# A minibinder against the type IV pilus assembly protein PilZ

The target is PilZ from Desulfovibrionaceae: MTGNKRKSTRVDAGFEAYVTVGDVVIPVATKNISLKGALLEGCDDCLVGTKAELHIPLSPAVRIVTEGEILRAANNETAMIFSEMDELSFTFLHRLVQLNTKDPDAVNEELMEIFEKL

The starting binder is: MEEKVKRFRELLKEIEKILKEGEGSEEDKEEVRKLIREIRKVFKKIAKKSKKAAKEVMKEVYKLYKELKKIPNVDPDQIFYLLYMMRLYYNSQ

Computed backbone of the complex, before any changes:
């Protein structure tokens, strides 16, 4: 009941994706994804602390591309935190998260918490 | 630092003008997108030097967001994106 509402809404969905590190392309799948990061399968060889791009092709015309850092990679679980995302990728990811949650309004509330504390 | 904050505010005013006075066309959205890329660069320079100044300009953007939400037929989504990216960068500092 309490897991996804405290810090970041997570979508428990297995999207086929890939991670790039320089010219190296690594096929992965998401275990879950939020606006702050993703938990991935298939990236055990990803080095912790490495800057990487996550590419999630949703359709021929729609792709989410985000940059981030690998926080841990072991046991077929790789945690990636996002640091950079262009406006269109944000739009698609934001919509994806809202459509796959029971409480879409909480997603926007999560994002604005820091600004309420300013 | 004063120079960067002044530049930030100039860019924010330009964005505000397009969002409030424009037609919401794809051309308007692309122009705002370019300004958001520029204002984000300026924000990063501000945030590297002064967390106090970064908070100040973040509050200004949040105020604009709240204003835009109250205006019929004005889409606040591009300012929401800017807030999201400022949050990510600020928390990384």
């Amino acid at each position: 009941m309490t897991g996804n509402k405290r810090k970041s809404t997570r979508v428990d969905a297995g999207f086929e994706a890939y991670v790039t590190v320089g010219d190296v392309v690594i096929p992965v799948a998401t275990k879950n994804i939020s606006l702050k990061g993703a938990l991935l399968e298939g990236c055990d060889d990803c080095l912790v602390g490495t800057k990487a791009e996550l590419h999630i092709p949703l359709s021929p015309a729609v792709r989410i591309v985000t940059e981030g850092e690998i926080l841990r990679a072991a046991n077929n679980e790789t945690a990636m935190i996002f640091s950079e995302m262009d406006e269109l990728s944000f739009t698609f990811l934001h919509r994806l998260v809202q459509l796959n949650t029971k409480d879409p309004d909480a997603v926007n509330e999560e994002l604005m918490e820091i600004f309420e504390k300013l | 630092m004063e120079e960067k904050v002044k530049r930030f505010r100039e860019l924010l005013k330009e964005i505000e003008k397009i969002l409030k006075e424009g037609e919401g066309s794809e051309e308007d959205k692309e122009e705002v997108r370019k300004l958001i890329r520029e204002i984000r660069k300026v924000f990063k320079k501000i945030a590297k030097k002064s967390k106090k100044a970064a908070k100040e300009v973040m509050k200004e953007v949040y105020k604009l967001y709240k204003e835009l939400k109250k205006i019929p037929n004005v889409d606040p989504d591009q300012i929401f994106y800017l807030l999201y990216m400022m949050r990510l960068y600020y928390n990384s500092q």

All structures and effects described here come from comparing computed predictions, not from measurement.

## The binder's tyrosines and the target's acidic residues

The first mutant, Y62N+Y84I, is predicted to bind more weakly than the starting design, which remains the incumbent. On binder helix 3, Asn62 gains a hydrogen bond to target Glu116 but loses the tyrosine's contact with Phe115. On helix 4, Ile84 keeps only target Phe90, giving up Leu111 and both the packing and the backbone hydrogen bond at Leu35. Smaller side chains probably cover this hydrophobic surface less well.

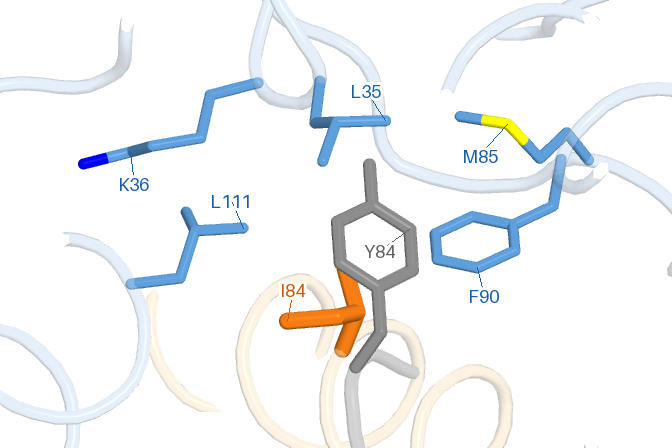
Y84I is shown with target Leu35, Phe90 and Leu111, with the old side chain gray, the new one orange and target residues blue. Only one of the repeated predictions is pictured each time, with dashes for its possible hydrogen bonds; the text counts only contacts that most of the models share.

R40G+K44H+Y81L is modelled as a far worse binder than the incumbent, with no reliable placement on the target. It removes the salt bridges from Arg40 and Lys44, on binder helix 2, to target Glu84. It also replaces Tyr81 on helix 4, which hydrogen-bonds to the backbone of target Met85 and Glu87 and lies against Phe90. Any of these losses could matter.

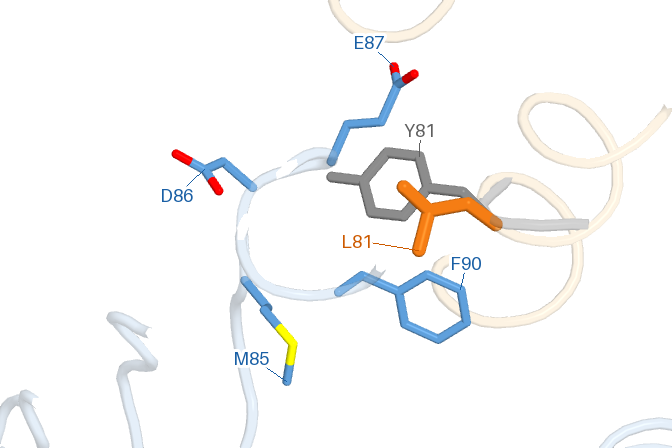
Y81L is laid onto the incumbent's pose beside target Met85, Asp86, Glu87 and Phe90.

If the binder takes on Y62M+Q78R+F80S, its engagement is expected to be severely impaired. Binder Phe80 reaches target Phe90, His94, Asn108, Leu111 and Met112, whereas serine only grazes Phe90, and Met62 loses target Phe115. Arg78 trades a hydrogen bond for a salt bridge to target Glu87, but binder Arg33 and Lys44 lose their salt bridges. Lost nonpolar packing is a plausible cause.

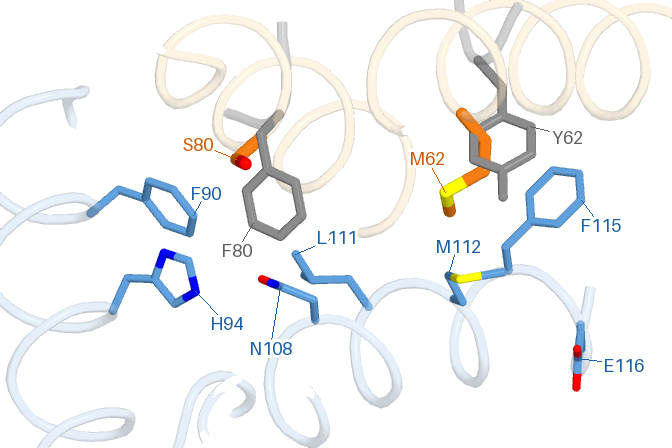
F80S and Y62M are shown with target Phe90, His94, Leu111, Met112 and Phe115.

With R40K+M85F, predicted binding goes up, and this mutant becomes the incumbent. Binder Lys40 gives up the salt bridge to target Glu84, while Phe85 packs against that glutamate as methionine did. Nearby, binder Leu88 gains contact with the target strand from Phe82 to Glu84, although Gln78 lets go of Glu87. The rigid ring may help seat helix 4 on the strand, but neither substitution is tested alone.

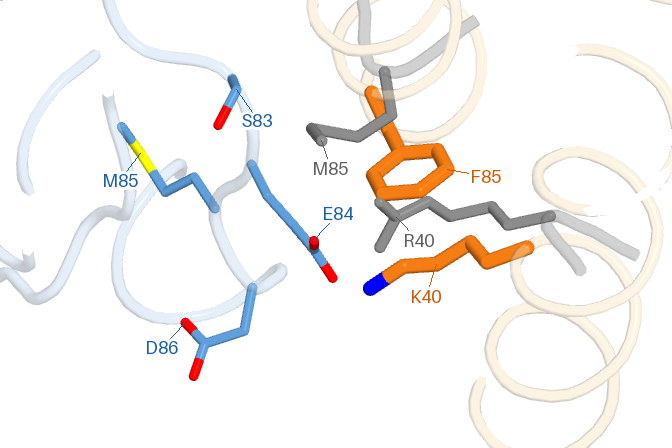
M85F and R40K are shown with target Ser83, Glu84, Met85 and Asp86.

## Helix 4 and its neighbours

K44N+M58Y+Y81M greatly weakens predicted binding and leaves the binder's position uncertain. Asparagine cannot reproduce Lys44's salt bridge to target Glu84, and tyrosine adds bulk where binder Met58 meets target Phe115 and Leu118. Methionine at 81 stays hydrophobic but has no hydroxyl to offer the target backbone.

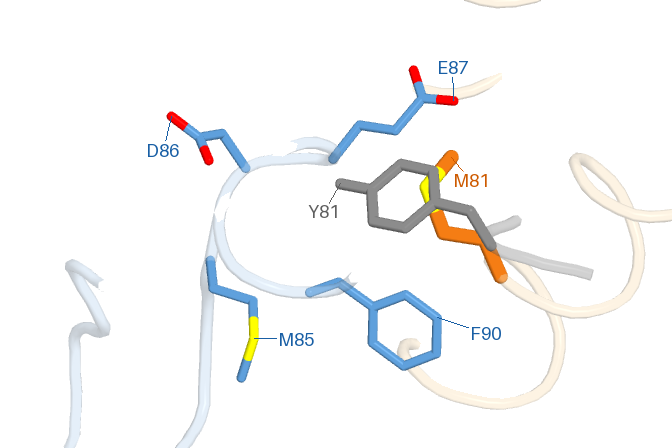
Y81M is shown with target Met85, Asp86, Glu87 and Phe90.

Modelling K44Y+L83Y+Y84M suggests far poorer binding, again without a dependable pose. The charge at binder position 44 disappears, and a larger ring replaces Leu83 against target Met112 and Phe115. Met84 lacks the hydroxyl suited to bonding with target Leu35. Crowding and lost polar anchors may both contribute.

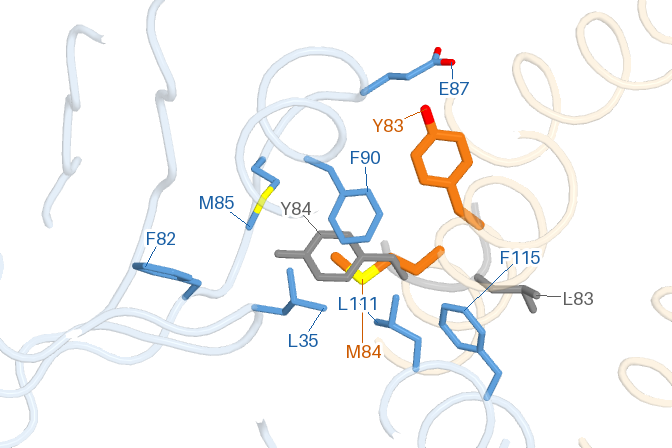
Y84M and L83Y are shown with target Leu35, Phe90, Leu111 and Phe115.

For M58I+Y84W, computed binding is much weaker than the incumbent's. Binder Trp84 still hydrogen-bonds to the backbone of target Leu35, but no longer packs against Leu35 or Leu111. Ile58 keeps target Leu118 and loses Phe115. Keeping the hydrogen bond appears insufficient when the surrounding fit deteriorates.

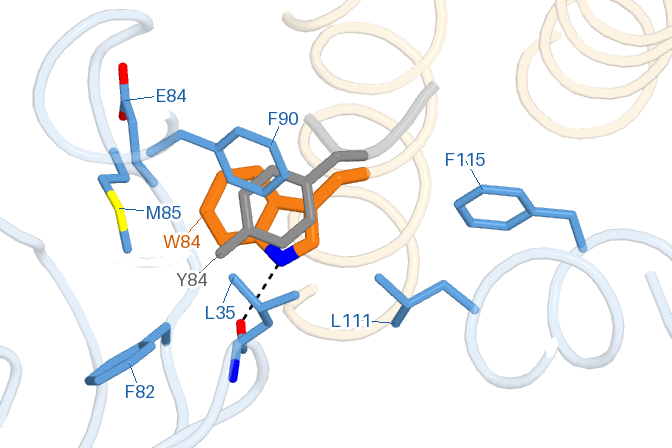
Y84W is shown with target Leu35, Met85, Phe90 and Leu111.

Y81W+R87L+S92N is predicted to be a far worse binder. Binder Trp81 retains the tyrosine's packing but loses its hydrogen bonds to the target backbone. Leu87 keeps the arginine's packing and removes a positive charge near target Lys36, while Asn92 only brushes target Phe82 and Ser83. Binder Lys44 also loses its salt bridge. Any relief of charge repulsion seems outweighed by the lost polar contacts.

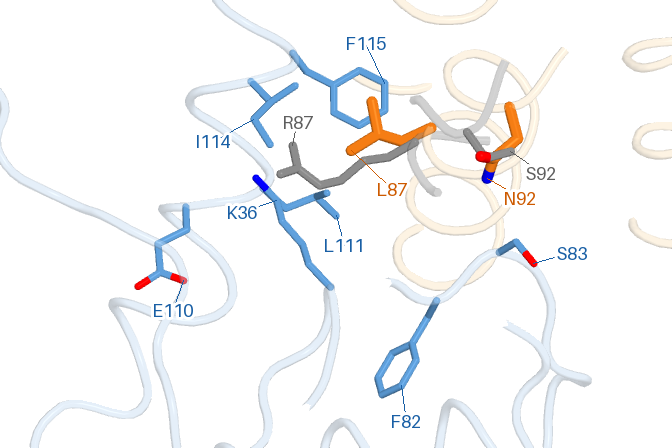
R87L and S92N are shown with target Lys36, Ser83, Leu111, Ile114 and Phe115.

Should the binder adopt Y62W+Y81E+L88G, its engagement will likely be badly impaired, and no trustworthy pose emerges. Glu81 would bring a negative charge toward target Asp86 and Glu87. Glycine removes the Leu88 side chain from the target strand and may loosen the helix. Tryptophan displaces binder Tyr62, which in the incumbent hydrogen-bonds to target Glu116.

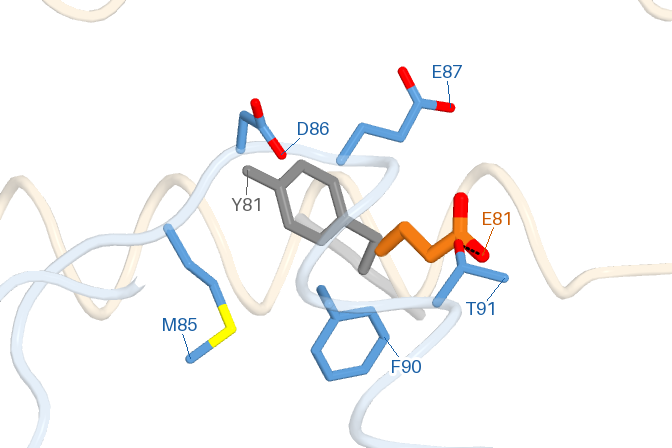
Y81E is shown with target Met85, Asp86, Glu87 and Phe90.

With Y84H+Y90D, predicted binding drops sharply and the placement becomes unreliable. Histidine is shorter and more polar than binder Tyr84, so it probably suits target Leu35, Met85, Phe90 and Leu111 less well. Binder Tyr90 has only a marginal contact with target Ile114, though aspartate there may carry its own cost.

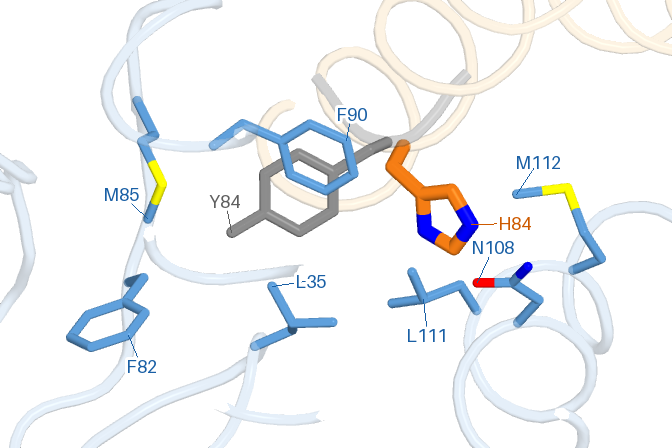
Y84H is laid onto the incumbent's pose among target Leu35, Met85, Phe90 and Leu111.

Y84I+S92T strongly weakens computed binding, with no settled pose. Isoleucine again removes the ring and hydroxyl at binder position 84, while threonine adds a methyl group where Ser92 meets target Ser83. The penalty exceeds that of the earlier Y84I mutant, but both the accompanying substitution and the parent design differ.

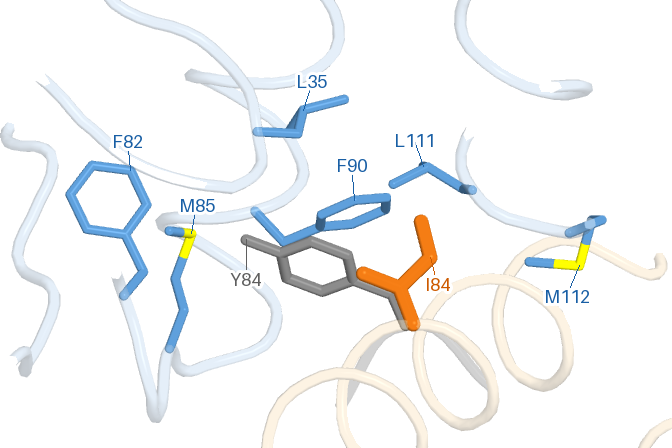
Y84I is laid onto the incumbent's pose among target Leu35, Met85, Phe90 and Leu111.

## Position 80 and the periphery

Modelling R33K+F80L+Y81K points to much poorer binding, and the binder cannot be placed with confidence. Lys33 keeps the charge that pairs with target Glu87, and Leu80 stays hydrophobic where phenylalanine meets target Phe90 and Leu111. Lys81 might complement the nearby acidic residues, but it surrenders the ring that rests on target Phe90.

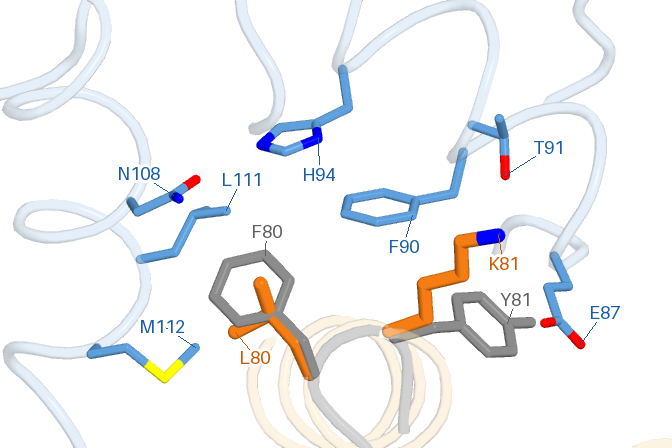
Y81K and F80L are laid onto the incumbent's pose near target Glu87, Phe90, Leu111 and Met112.

L11I+K40R+F80L is predicted to bind more strongly than the incumbent, and replaces it. Binder Leu80 keeps target Phe90 and Leu111 but releases Asn108 and Met112. Binder Tyr65 now packs against Met112, and Gln78 regains its hydrogen bond to target Glu87. Position 11, on helix 1, has no persistent target contact, and the restored Arg40 only skims target Met85 and Asp86.

Leucine may let its neighbours settle better, although the gain cannot be assigned to one substitution. Its success here suggests that the preceding mutant suffers from another change, most plausibly Y81K.

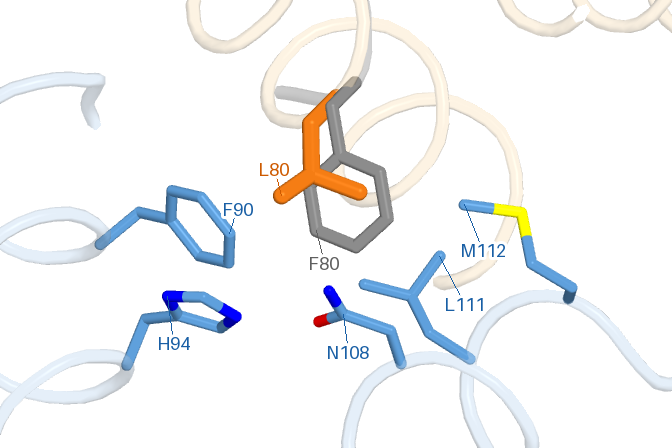
F80L is shown with target Phe90, His94, Asn108, Leu111 and Met112.

K29R+V61A+I79V is modelled as about as good a binder as the incumbent, which stays. These positions, on binder helices 2, 3 and 4 respectively, make no lasting target contact before or after, which probably explains the tolerance.

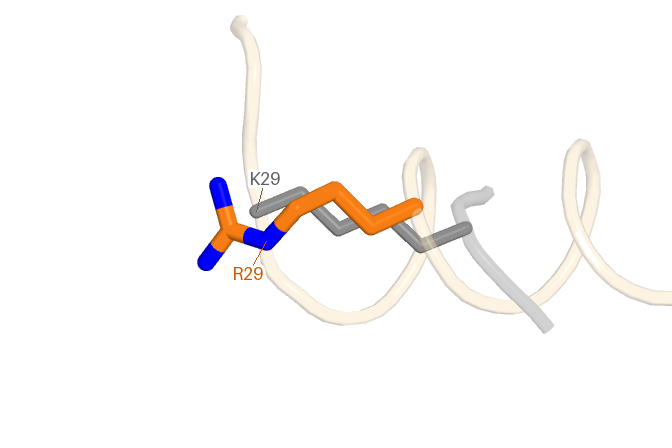
K29R is shown with no target residue close enough to draw.

If the binder takes on L80I+Y81I+L88I, its engagement is expected to suffer greatly, and no reliable pose remains. All three side chains stay hydrophobic, but isoleucine branches close to the backbone. That may spoil the fit of binder position 80 on target Phe90 and Leu111, and of position 88 on the strand. Ile81 also cannot make the tyrosine's hydrogen bonds.

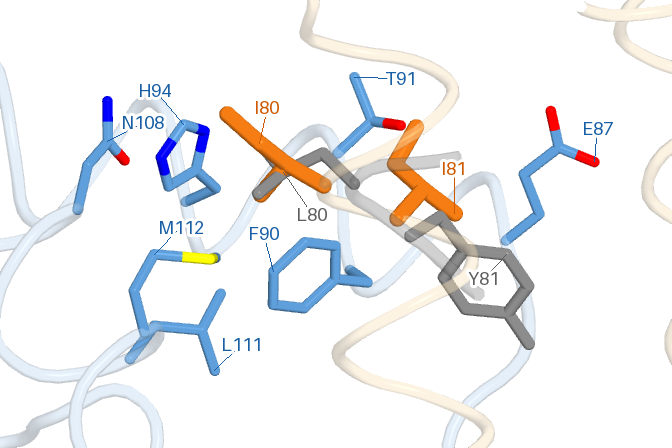
L80I and Y81I are shown with target Glu87, Phe90, Leu111 and Met112.

With K55W+Y62L+Y81W, computed binding falls steeply and the pose is uncertain. A bulky ring replaces binder Lys55 against target Leu118, and Leu62 cannot hydrogen-bond to target Glu116. Trp81, which lacked the backbone hydrogen bonds in an earlier mutant, may fail in the same way here.

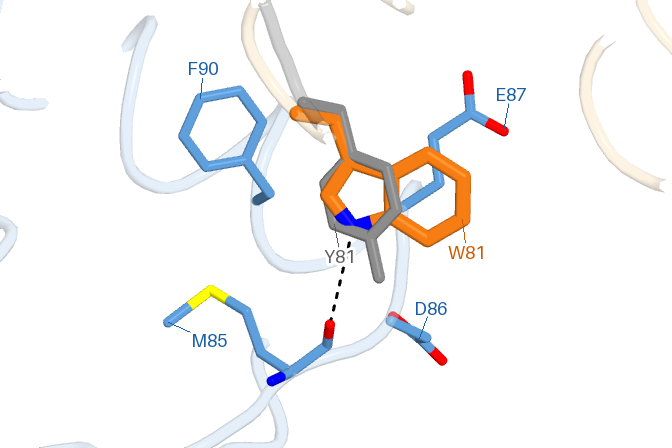
Y81W is shown with target Met85, Asp86, Glu87 and Phe90.

V61A+I79V has essentially no effect on predicted binding, and the incumbent is kept. Neither binder position holds a steady contact with the target, and trimming both appears as harmless as it does alongside K29R.

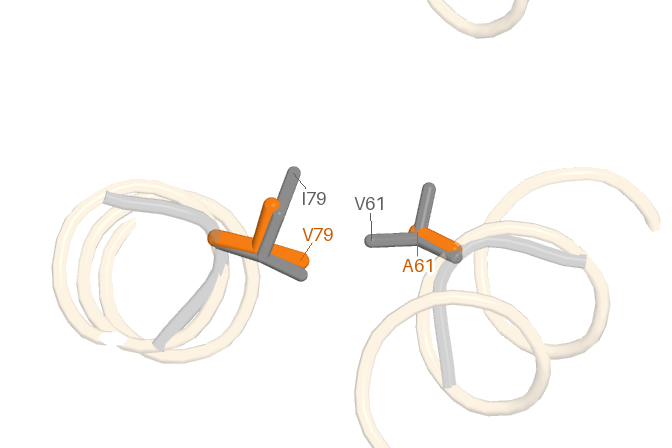
V61A and I79V are shown with no target residue close enough to draw.

Modelling A54V+V61A suggests roughly unchanged binding, so it is not carried forward. One side chain on binder helix 3 grows and another shrinks, but neither engages the target consistently.

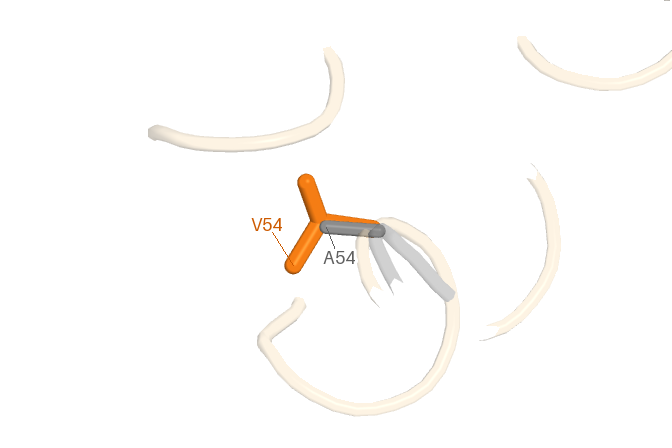
A54V is shown with no target residue close enough to draw.

## The interface as a whole

The best design carries L11I+F80L+M85F, with position 40 back at arginine. It has a confidently modelled interface and is predicted to bind far better than the starting design.

Its sequence is: MEEKVKRFREILKEIEKILKEGEGSEEDKEEVRKLIREIRKVFKKIAKKSKKAAKEVMKEVYKLYKELKKIPNVDPDQILYLLYFMRLYYNSQ

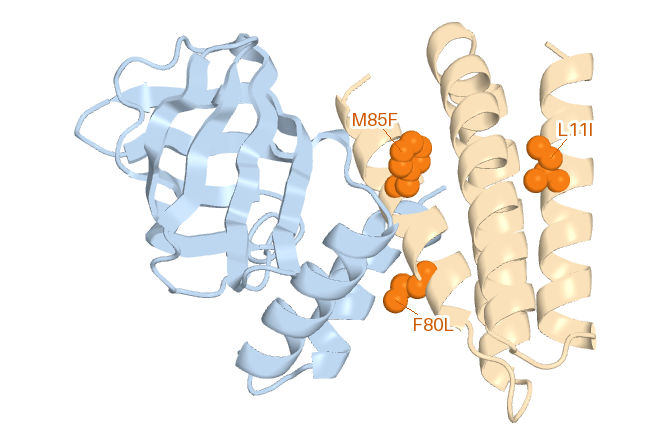
The final complex shows the target in pale blue, the binder in pale orange and the side chains that differ from the start as orange spheres.

The predictions favor a binder whose helix 4 covers target Phe90 and Leu111 while hydrogen-bonding to exposed loop backbone. Binder Tyr81 does this at target Met85 and Glu87, and Tyr84 at Leu35. Every mutant replacing either tyrosine fares worse, though always with other substitutions present. The favored design also has leucine at 80, with Phe85 and Leu88 against the target strand around Glu84.

Around this centre, the models favor hydrophobic cover of target Met112, Phe115 and Leu118, supplied by binder Met58, Tyr62, Tyr65 and Leu83. Polar support comes from binder Lys44 at target Glu84, Gln78 at Glu87 and Tyr62 at Glu116. The predictions argue against exchanging the central tyrosines, even for other aromatics, or putting a small polar residue at 80. Conservative substitutions away from the contact surface are tolerated but bring no predicted gain on their own.